User: What is the target, and where does the binder sit on it?

Reply: The target is a protein containing the C-terminal domain of exocyst subunit EXOC6/Sec15, from a bony fish (Euteleosteomorpha). The binder, a nanobody, lies across a helical surface that mixes aromatic, polar and charged side chains.

User: Here is the target sequence: MMFEMREQYGEILLKKWNLTFRQVLDQDNFSPIPVATEEEYRQFTSQFPFQDPELDKLPFPKKLPFSEFVPRVYSQLKEFIYACLKYYEDLHLRYASTHTHTHTHTHTYNI

And here is the starting nanobody: QVQLVETGGGLVQAGGSLRLSCATSGFLVRFYDMGWYRQAPGKERELVASITSGGGTNYADSVKGRFTISRDNAKNTISLEMNSLKPDDTAVYYCNIINSLTPLFDNWGQGTQVTVSS

In silico complex, binder last:
Amino acid sequence: MMFEMREQYGEILLKKWNLTFRQVLDQDNFSPIPVATEEEYRQFTSQFPFQDPELDKLPFPKKLPFSEFVPRVYSQLKEFIYACLKYYEDLHLRYASTHTHTHTHTHTYNI
Amino acid sequence: QVQLVETGGGLVQAGGSLRLSCATSGFLVRFYDMGWYRQAPGKERELVASITSGGGTNYADSVKGRFTISRDNAKNTISLEMNSLKPDDTAVYYCNIINSLTPLFDNWGQGTQVTVSS
């Protein structure tokens, strides 16, 4: 029962992620992000693993070689992955506790 | 780590105005649909204003025409301008991401108290 709930919840999370991903695609303009200041530049480039020393050297105003799709998707995907990992860890802890209490009355199972 | 810090609350007479501010860290507000919520004593938290990542706004009927939500992407903040305040607006006000599909944003700030006297 707990494994069945975990699998169904995983499907629900994935469905919610698919909707979020489609919304990000629909809202994106697919154009390089213009940045006028170092603060703006660091706001975007700090959102994901990005290093471009040649771009660092260019004077402002300049354009990033990507649209907001890239840092936005990375940010939301990271949160989705953390949610999935935290949920599965919580279920694992509850499953282990449940099996400790019921182990004397039921067969051990492998999943 | 996501953090949200609400400020700008206080005591004001009916008909008065306040401007709330929400300082955020751990994410960029420009990427999310953001909202202001309020919770009066003994009531559930309710959404009163929202702003999409594209700038579209929506308001609860009870505050429409009196409240204005705004976003400052450069400062990474969300604001709520509240005008023509009524005693029924008395609550703790919170900001957060709305329509989140993840539990990562279950960590609410402490909120800011708004008290409207007659």
């Amino acid at each position: 029962m707990m494994f069945e709930m975990r699998e169904q919840y995983g499907e629900i999370l994935l469905k919610k992620w698919n909707l979020t991903f489609r919304q990000v695609l629909d809202q994106d303009n697919f154009s390089p992000i213009p940045v006028a200041t170092e603060e703006e530049y660091r706001q975007f480039t700090s959102q994901f693993p990005f290093q471009d020393p040649e771009l660092d050297k260019l004077p402002f105003p300049k354009k990033l070689p990507f649209s907001e799709f890239v840092p936005r998707v990375y940010s939301q995907l990271k949160e989705f992955i953390y949610a999935c990992l935290k949920y599965y860890e919580d279920l694992h802890l509850r499953y282990a506790s449940t099996h400790t209490h019921t182990h004397t009355h039921t067969h051990t199972y492998n999943i | 780590q996501v953090q949200l810090v609400e400020t700008g609350g206080g005591l004001v007479q009916a008909g008065g105005s306040l401007r709330l501010s929400c300082a955020t860290s751990g994410f960029l507000v420009r990427f999310y649909d953001m909202g202001w919520y309020r919770q009066a004593p003994g009531k559930e938290r309710e959404l009163v204003a929202s702003i999409t990542s594209g700038g579209g706004t929506n308001y609860a009927d009870s505050v429409k025409g009196r409240f204005t939500i705004s976003r400052d992407n450069a400062k990474n903040t969300i604001s709520l301008e509240m005008n023509s305040l009524k005693p029924d607006d008395t609550a703790v006000y919170y900001c957060n991401i709305i329509n989140s599909l993840t539990p990562l944003f279950d960590n609410w700030g402490q909120g800011t108290q708004v008290t409207v006297s007659s």

How should I read the results?

Reply: All structures are computed, and every statement about binding is a prediction from a modeled interface, not a measurement. Numbering is sequential along each chain, with no antibody scheme. Each variant is made from, and compared with, the best design so far, called the baseline.

User: What does Leu101Met/Leu104Phe do in the nanobody's CDR3?

Reply: It gives a predicted loss. In the baseline, Leu101 rests against the target's Lys16 and Thr20, and Leu104 against its Glu79. Both replacements stay hydrophobic but change shape, and the model cannot place the variant reliably. Either could be responsible.

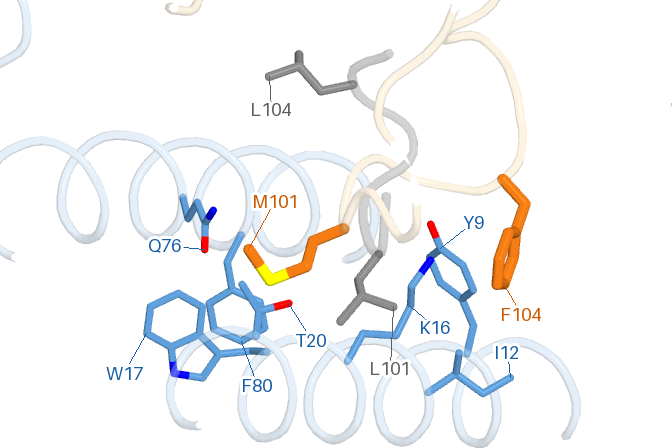
Leu101Met/Leu104Phe near target Lys16, Trp17, Thr20 and Phe80, with old side chains gray, new ones orange and target residues blue. Dashes in these pictures mark polar contacts in a single prediction; the text follows the consensus of the predictions, so the two can differ.

User: What about Asp33Gly/Phe105Leu?

Reply: Predicted affinity falls. Asp33, in CDR1, has no consistent contact with the target, while Phe105, in CDR3, lies against target Glu79. No trustworthy pose emerges. Losing the ring may remove useful packing, or glycine may loosen CDR1.

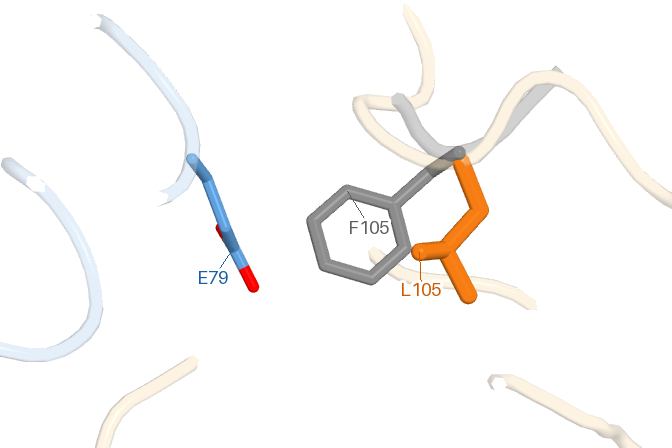
Phe105Leu overlaid on the baseline pose, beside target Glu79.

User: And Phe31Asn/Leu104Lys?

Reply: This variant is less likely to bind, by the model. CDR1's Phe31 nestles among the target's Phe44, Glu68, Pro71 and Arg72, with a backbone hydrogen bond to Arg72. Asparagine offers much less nonpolar surface. Lysine at 104 could in principle pair with target Glu79, but the placement is too uncertain to show that.

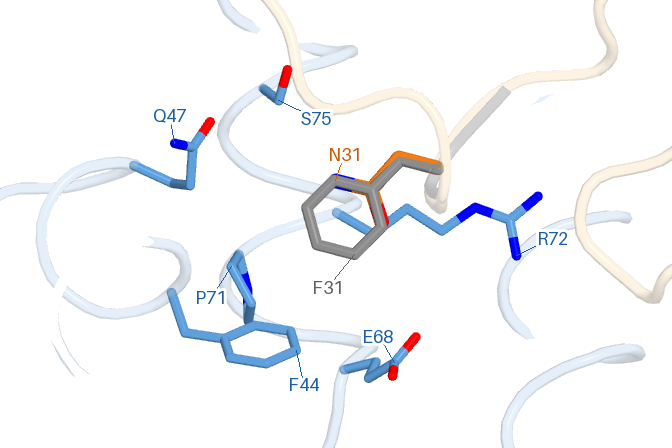
Phe31Asn overlaid on the baseline pose, among target Phe44, Glu68, Pro71 and Arg72.

User: How does Phe31Tyr fare?

Reply: It is predicted to bind more weakly. Tyrosine keeps the ring and adds only a hydroxyl, yet the model no longer settles on a pose. Perhaps the pocket by target Phe44 and Pro71 has no room or partner for a polar group at the ring's tip.

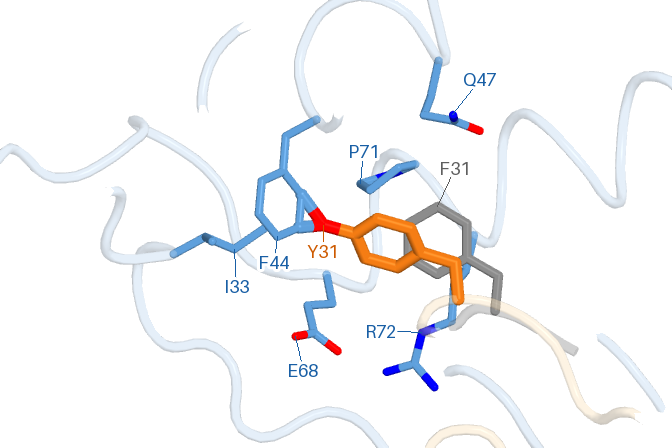
Phe31Tyr with target Ile33, Phe44, Glu68, Pro71 and Arg72.

User: What happens with Phe31Lys?

Reply: It is expected to reduce affinity. Target Glu68 offers an opposite charge nearby, but Arg72 offers a like one, and a flexible chain is probably a poor stand-in for a flat ring against Phe44. The variant has no dependable pose.

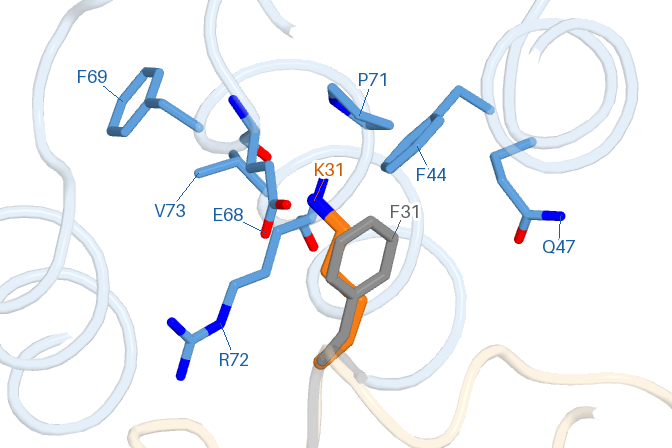
Phe31Lys overlaid on the baseline pose, near target Phe44, Glu68 and Arg72.

User: What does Thr102Ile/Leu104Lys do?

Reply: The result is a predicted loss. Thr102, in CDR3, sits against the target's Phe80 and Ala83, where isoleucine would seem chemically reasonable, but the new contacts cannot be read with confidence. Both variants carrying Leu104Lys lose, though neither tests it alone.

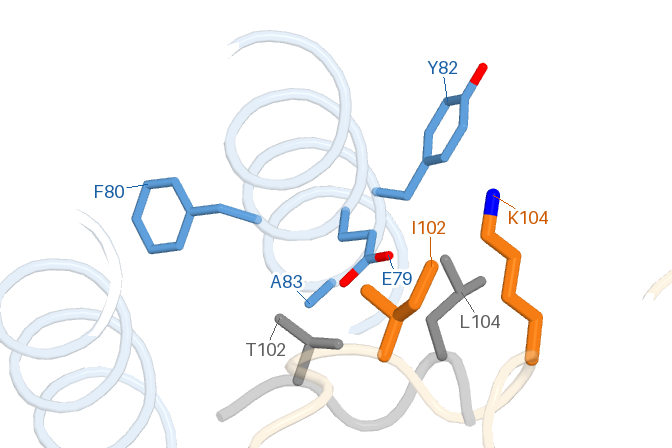
Thr102Ile/Leu104Lys by target Glu79, Phe80, Tyr82 and Ala83.

User: And Leu28Pro, in CDR1?

Reply: Predicted affinity drops. Leu28 leans on the target's Gln43 and Gln47. Proline has a shorter reach and restricts the backbone, so it may both lose that packing and distort the loop. The model finds no convincing placement.

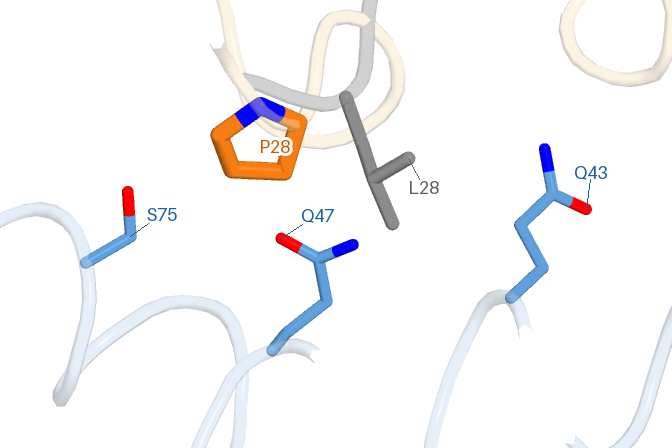
Leu28Pro beside target Gln43, Gln47 and Ser75.

User: How about Asp33Glu/Ser53Tyr?

Reply: By the model, the pair is less likely to bind. Ser53, in CDR2, hydrogen-bonds to target Arg72, and a bulky tyrosine may not fit there. Lengthening Asp33, which has no lasting target contact, could also matter. The pose is too doubtful to decide.

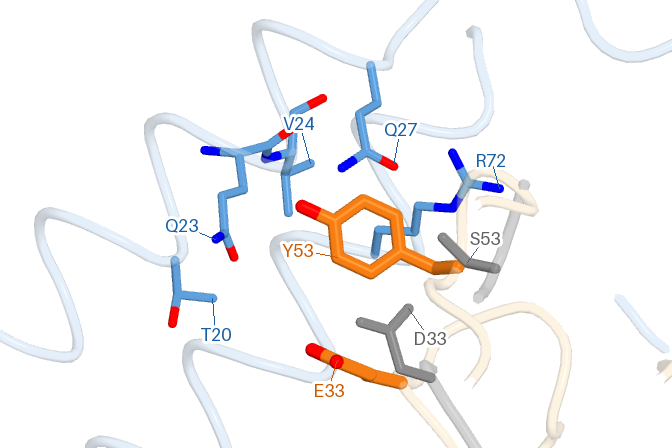
Asp33Glu/Ser53Tyr near target Thr20, Gln23, Gln27 and Arg72.

User: What about Phe31Leu?

Reply: It is predicted to bind more weakly, and its position on the target is unresolved. Leucine is hydrophobic but smaller and not flat, which suggests that the pocket around target Phe44 and Pro71 needs a matching shape as well as a greasy surface.

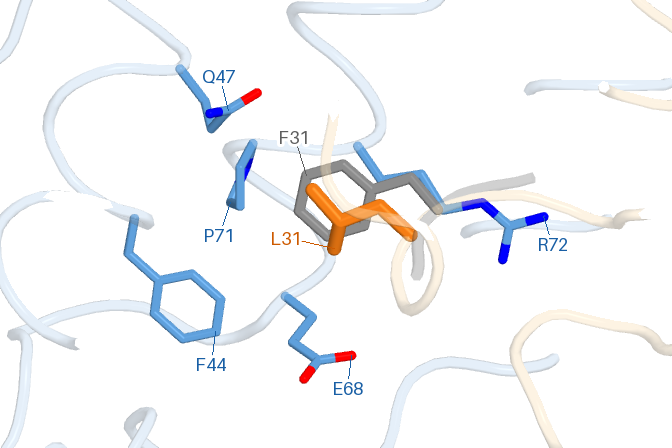
Phe31Leu among target Phe44, Gln47, Glu68, Pro71 and Arg72.

User: What does Tyr32Trp do?

Reply: Predicted affinity stays about level. Tyr32, in CDR1, hydrogen-bonds to the target's Ser75 and Glu79 and lies against Gln76 and Glu79. Tryptophan loses those bonds but covers all three residues, so broader packing may compensate. The starting design remains the baseline.

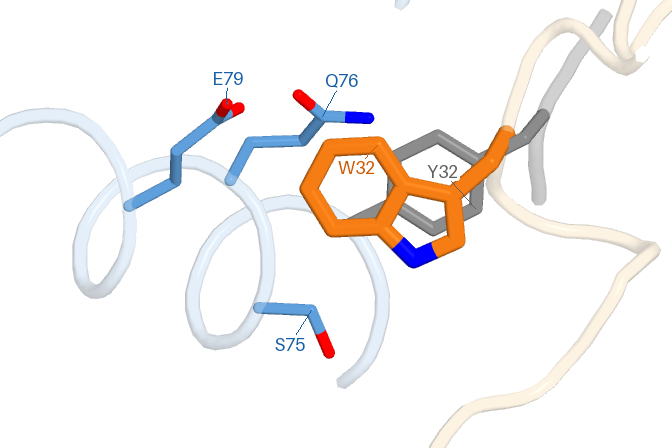
Tyr32Trp against target Ser75, Gln76 and Glu79.

User: And Phe27Tyr?

Reply: It gives a predicted gain. Phe27, in CDR1, makes no regular contact with the target, and tyrosine only grazes target Gln47. So faint a contact does not explain the result, though the hydroxyl may suit this polar edge or influence the loop's shape. Tyr27 joins the baseline.

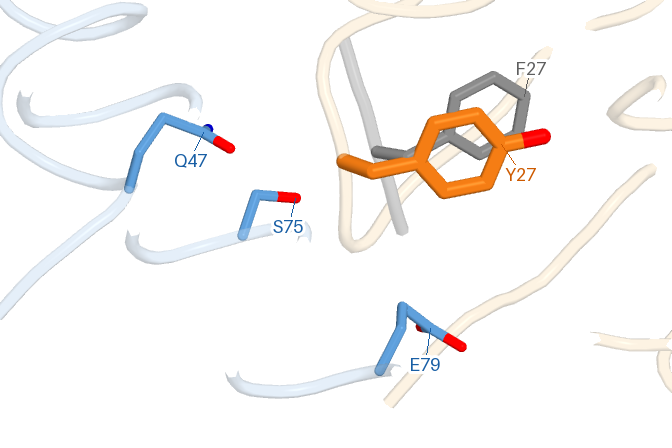
Phe27Tyr near target Gln47, Ser75 and Glu79.

User: How does Ser53Ala fare?

Reply: Predicted affinity falls sharply. In the current baseline, Ser53 only brushes the target's Gln27 and Arg72, yet removing its hydroxyl leaves no reliable pose. The hydroxyl may suit these polar neighbors or steady CDR2, but the contacts do not account for so large an effect.

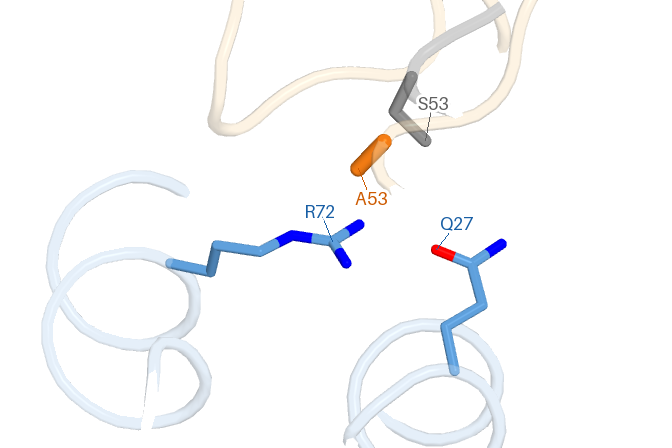
Ser53Ala beside target Gln27 and Arg72.

User: What about Phe31Tyr/Leu104Phe?

Reply: This is a large predicted loss. Phe31 still occupies its pocket, while Leu104 now rests on target Tyr9, and the variant cannot be placed with any assurance. Phe31Tyr already loses alone in the starting design, so it is a likely contributor, but the share due to Leu104Phe is unknown.

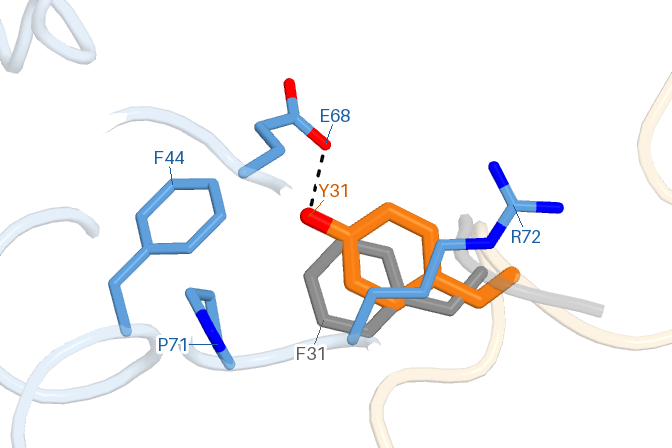
Phe31Tyr with target Phe44, Glu68, Pro71 and Arg72.

User: What happens with Phe31Trp/Leu101Phe?

Reply: The variant is predicted to bind more tightly. Trp31 keeps the packing on target Phe44, Pro71 and Arg72 and extends it to Gln47 and Ser75. It also hydrogen-bonds to Glu68 and makes a backbone hydrogen bond with Gln76. Unlike tyrosine, tryptophan offers a wider ring system with its donor on the side, which may fit this pocket better.

Leu101 touches target Lys16 and Phe80 in the baseline, and Phe101 adds Trp17, Thr20 and Glu79, plausibly filling an aromatic patch. The binder's Ser53 also gains a hydrogen bond to target Gln23. Neither replacement can take the credit alone, and both enter the baseline.

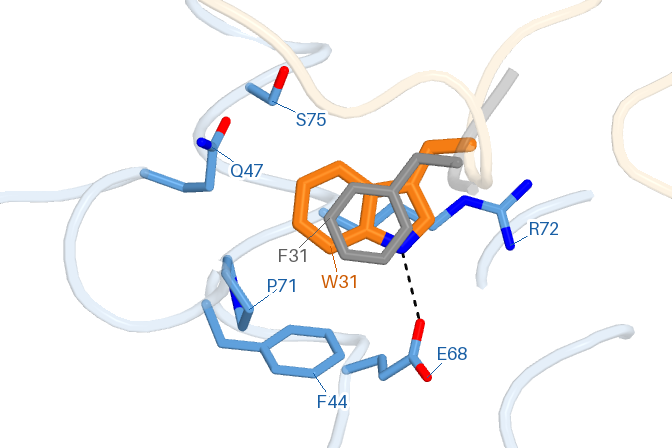
Phe31Trp among target Phe44, Gln47, Glu68, Pro71, Arg72 and Ser75.

User: And Thr102Asp?

Reply: It is expected to enhance affinity. Threonine here rests on target Ala83, whereas aspartate lies against target Lys86 and forms a salt bridge with it. That charge pairing probably helps anchor CDR3. The binder's Leu104 also comes against Lys86, and its Tyr32 picks up packing on target Glu79 and a hydrogen bond to the Ser75 backbone. Asp102 is carried forward.

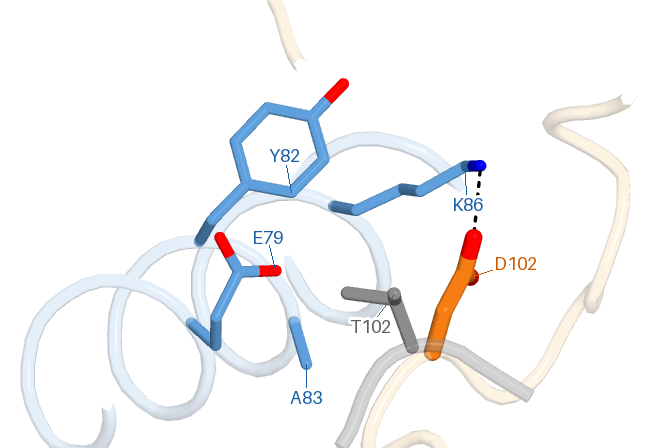
Thr102Asp near target Glu79, Tyr82, Ala83 and Lys86.

User: What does Arg30Trp do?

Reply: There is little predicted change. Arg30, in CDR1, lies on target Phe44 and forms a salt bridge with Glu68. Tryptophan packs against both and hydrogen-bonds to Glu68 instead. The binder's Asn99 gains a hydrogen bond to target Glu79, but its Tyr32 loses the bonds to Ser75 and the packing on Glu79. These shifts appear to cancel, and the baseline keeps Arg30.

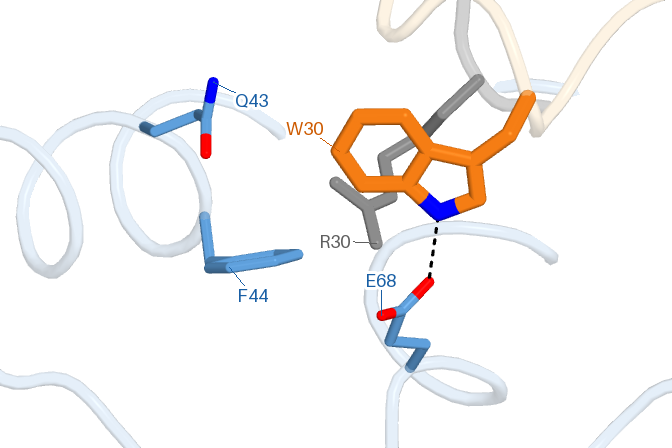
Arg30Trp beside target Gln43, Phe44 and Glu68.

User: How about Tyr32Val/Phe101Asn?

Reply: It is far less likely to bind, by the model. Valine cannot make Tyr32's hydrogen bonds to target Ser75, and asparagine is small and polar for the patch Phe101 covers around target Trp17 and Phe80. No credible pose remains, and losing either ring could be the cause.

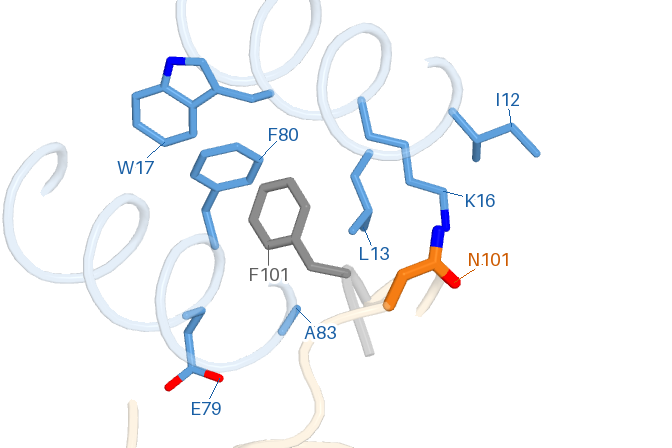
Phe101Asn overlaid on the baseline pose, near target Lys16, Trp17, Glu79 and Phe80.

User: And Gly26Asn/Tyr32His?

Reply: Predicted affinity drops steeply. Gly26, in CDR1, skims the target's Gln47 and Lys78, and asparagine skims only Gln47. His32 hardly reaches target Ser75 and Gln76, giving up tyrosine's hydrogen bonds and packing. The binder's Tyr27 now packs against and hydrogen-bonds to target Glu79, but its Leu104 and Asp106 lose hold of Lys86. The smaller ring is a plausible cause, though replacing glycine could also strain the loop.

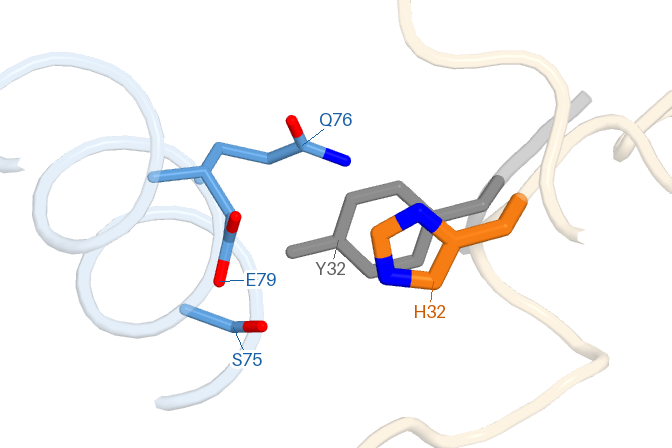
Tyr32His by target Ser75, Gln76 and Glu79.

User: What about Gly54Ser, in CDR2?

Reply: Predicted binding is essentially unchanged. Glycine and serine both just graze target Gln27, so this position seems peripheral. The binder's Pro103 gains packing on target Ala83 without a clear benefit, and the baseline keeps Gly54.

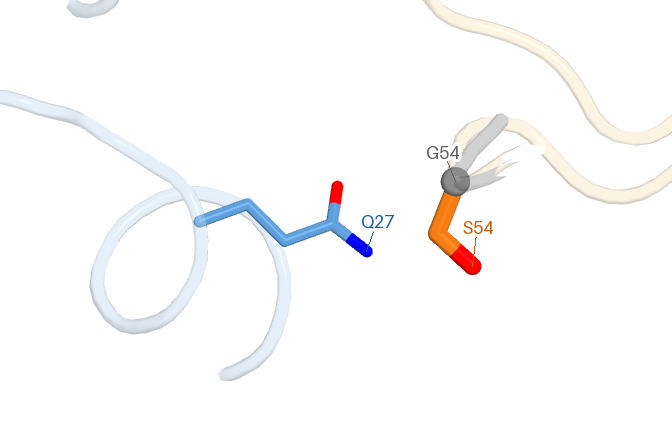
Gly54Ser next to target Gln27.

User: Which design is best overall?

Reply: The one carrying Phe27Tyr/Phe31Trp/Leu101Phe/Thr102Asp. It is predicted to bind far more tightly than the start, and the model is confident in its interface.

Its sequence is: QVQLVETGGGLVQAGGSLRLSCATSGYLVRWYDMGWYRQAPGKERELVASITSGGGTNYADSVKGRFTISRDNAKNTISLEMNSLKPDDTAVYYCNIINSFDPLFDNWGQGTQVTVSS

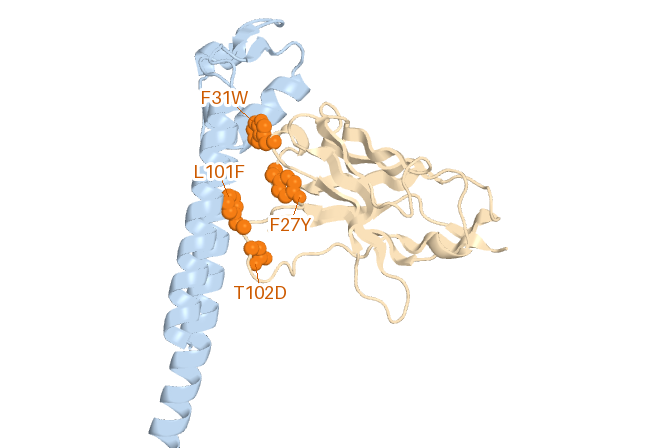
The final complex, with the target pale blue, the nanobody pale orange and the side chains that differ from the start as orange spheres.

User: So what does this target want from a binder?

Reply: The predictions favor broad aromatic side chains in two places: Trp31 in the pocket by target Phe44, Pro71 and Arg72, and Phe101 on the patch by target Trp17 and Phe80, with the caveat that they are tested only together. Position 32 suits a large ring, tyrosine or tryptophan, across target Ser75, Gln76 and Glu79.

Polar and charged contacts surround this packing. Aspartate at 102 pairs with target Lys86, as does the binder's Asp106. Arg30 pairs with target Glu68, though tryptophan serves about as well. Ser53 hydrogen-bonds to target Gln23 and Gln27, Leu28 rests by target Gln43 and Gln47, and tyrosine is preferred to phenylalanine at 27.

The predictions argue against tyrosine, leucine or lysine at 31, proline at 28 and alanine at 53. Smaller side chains at 32, asparagine at 31 or 101, tyrosine at 53 and replacements of Leu104 or Phe105 also look unfavorable, but that evidence comes only from paired replacements.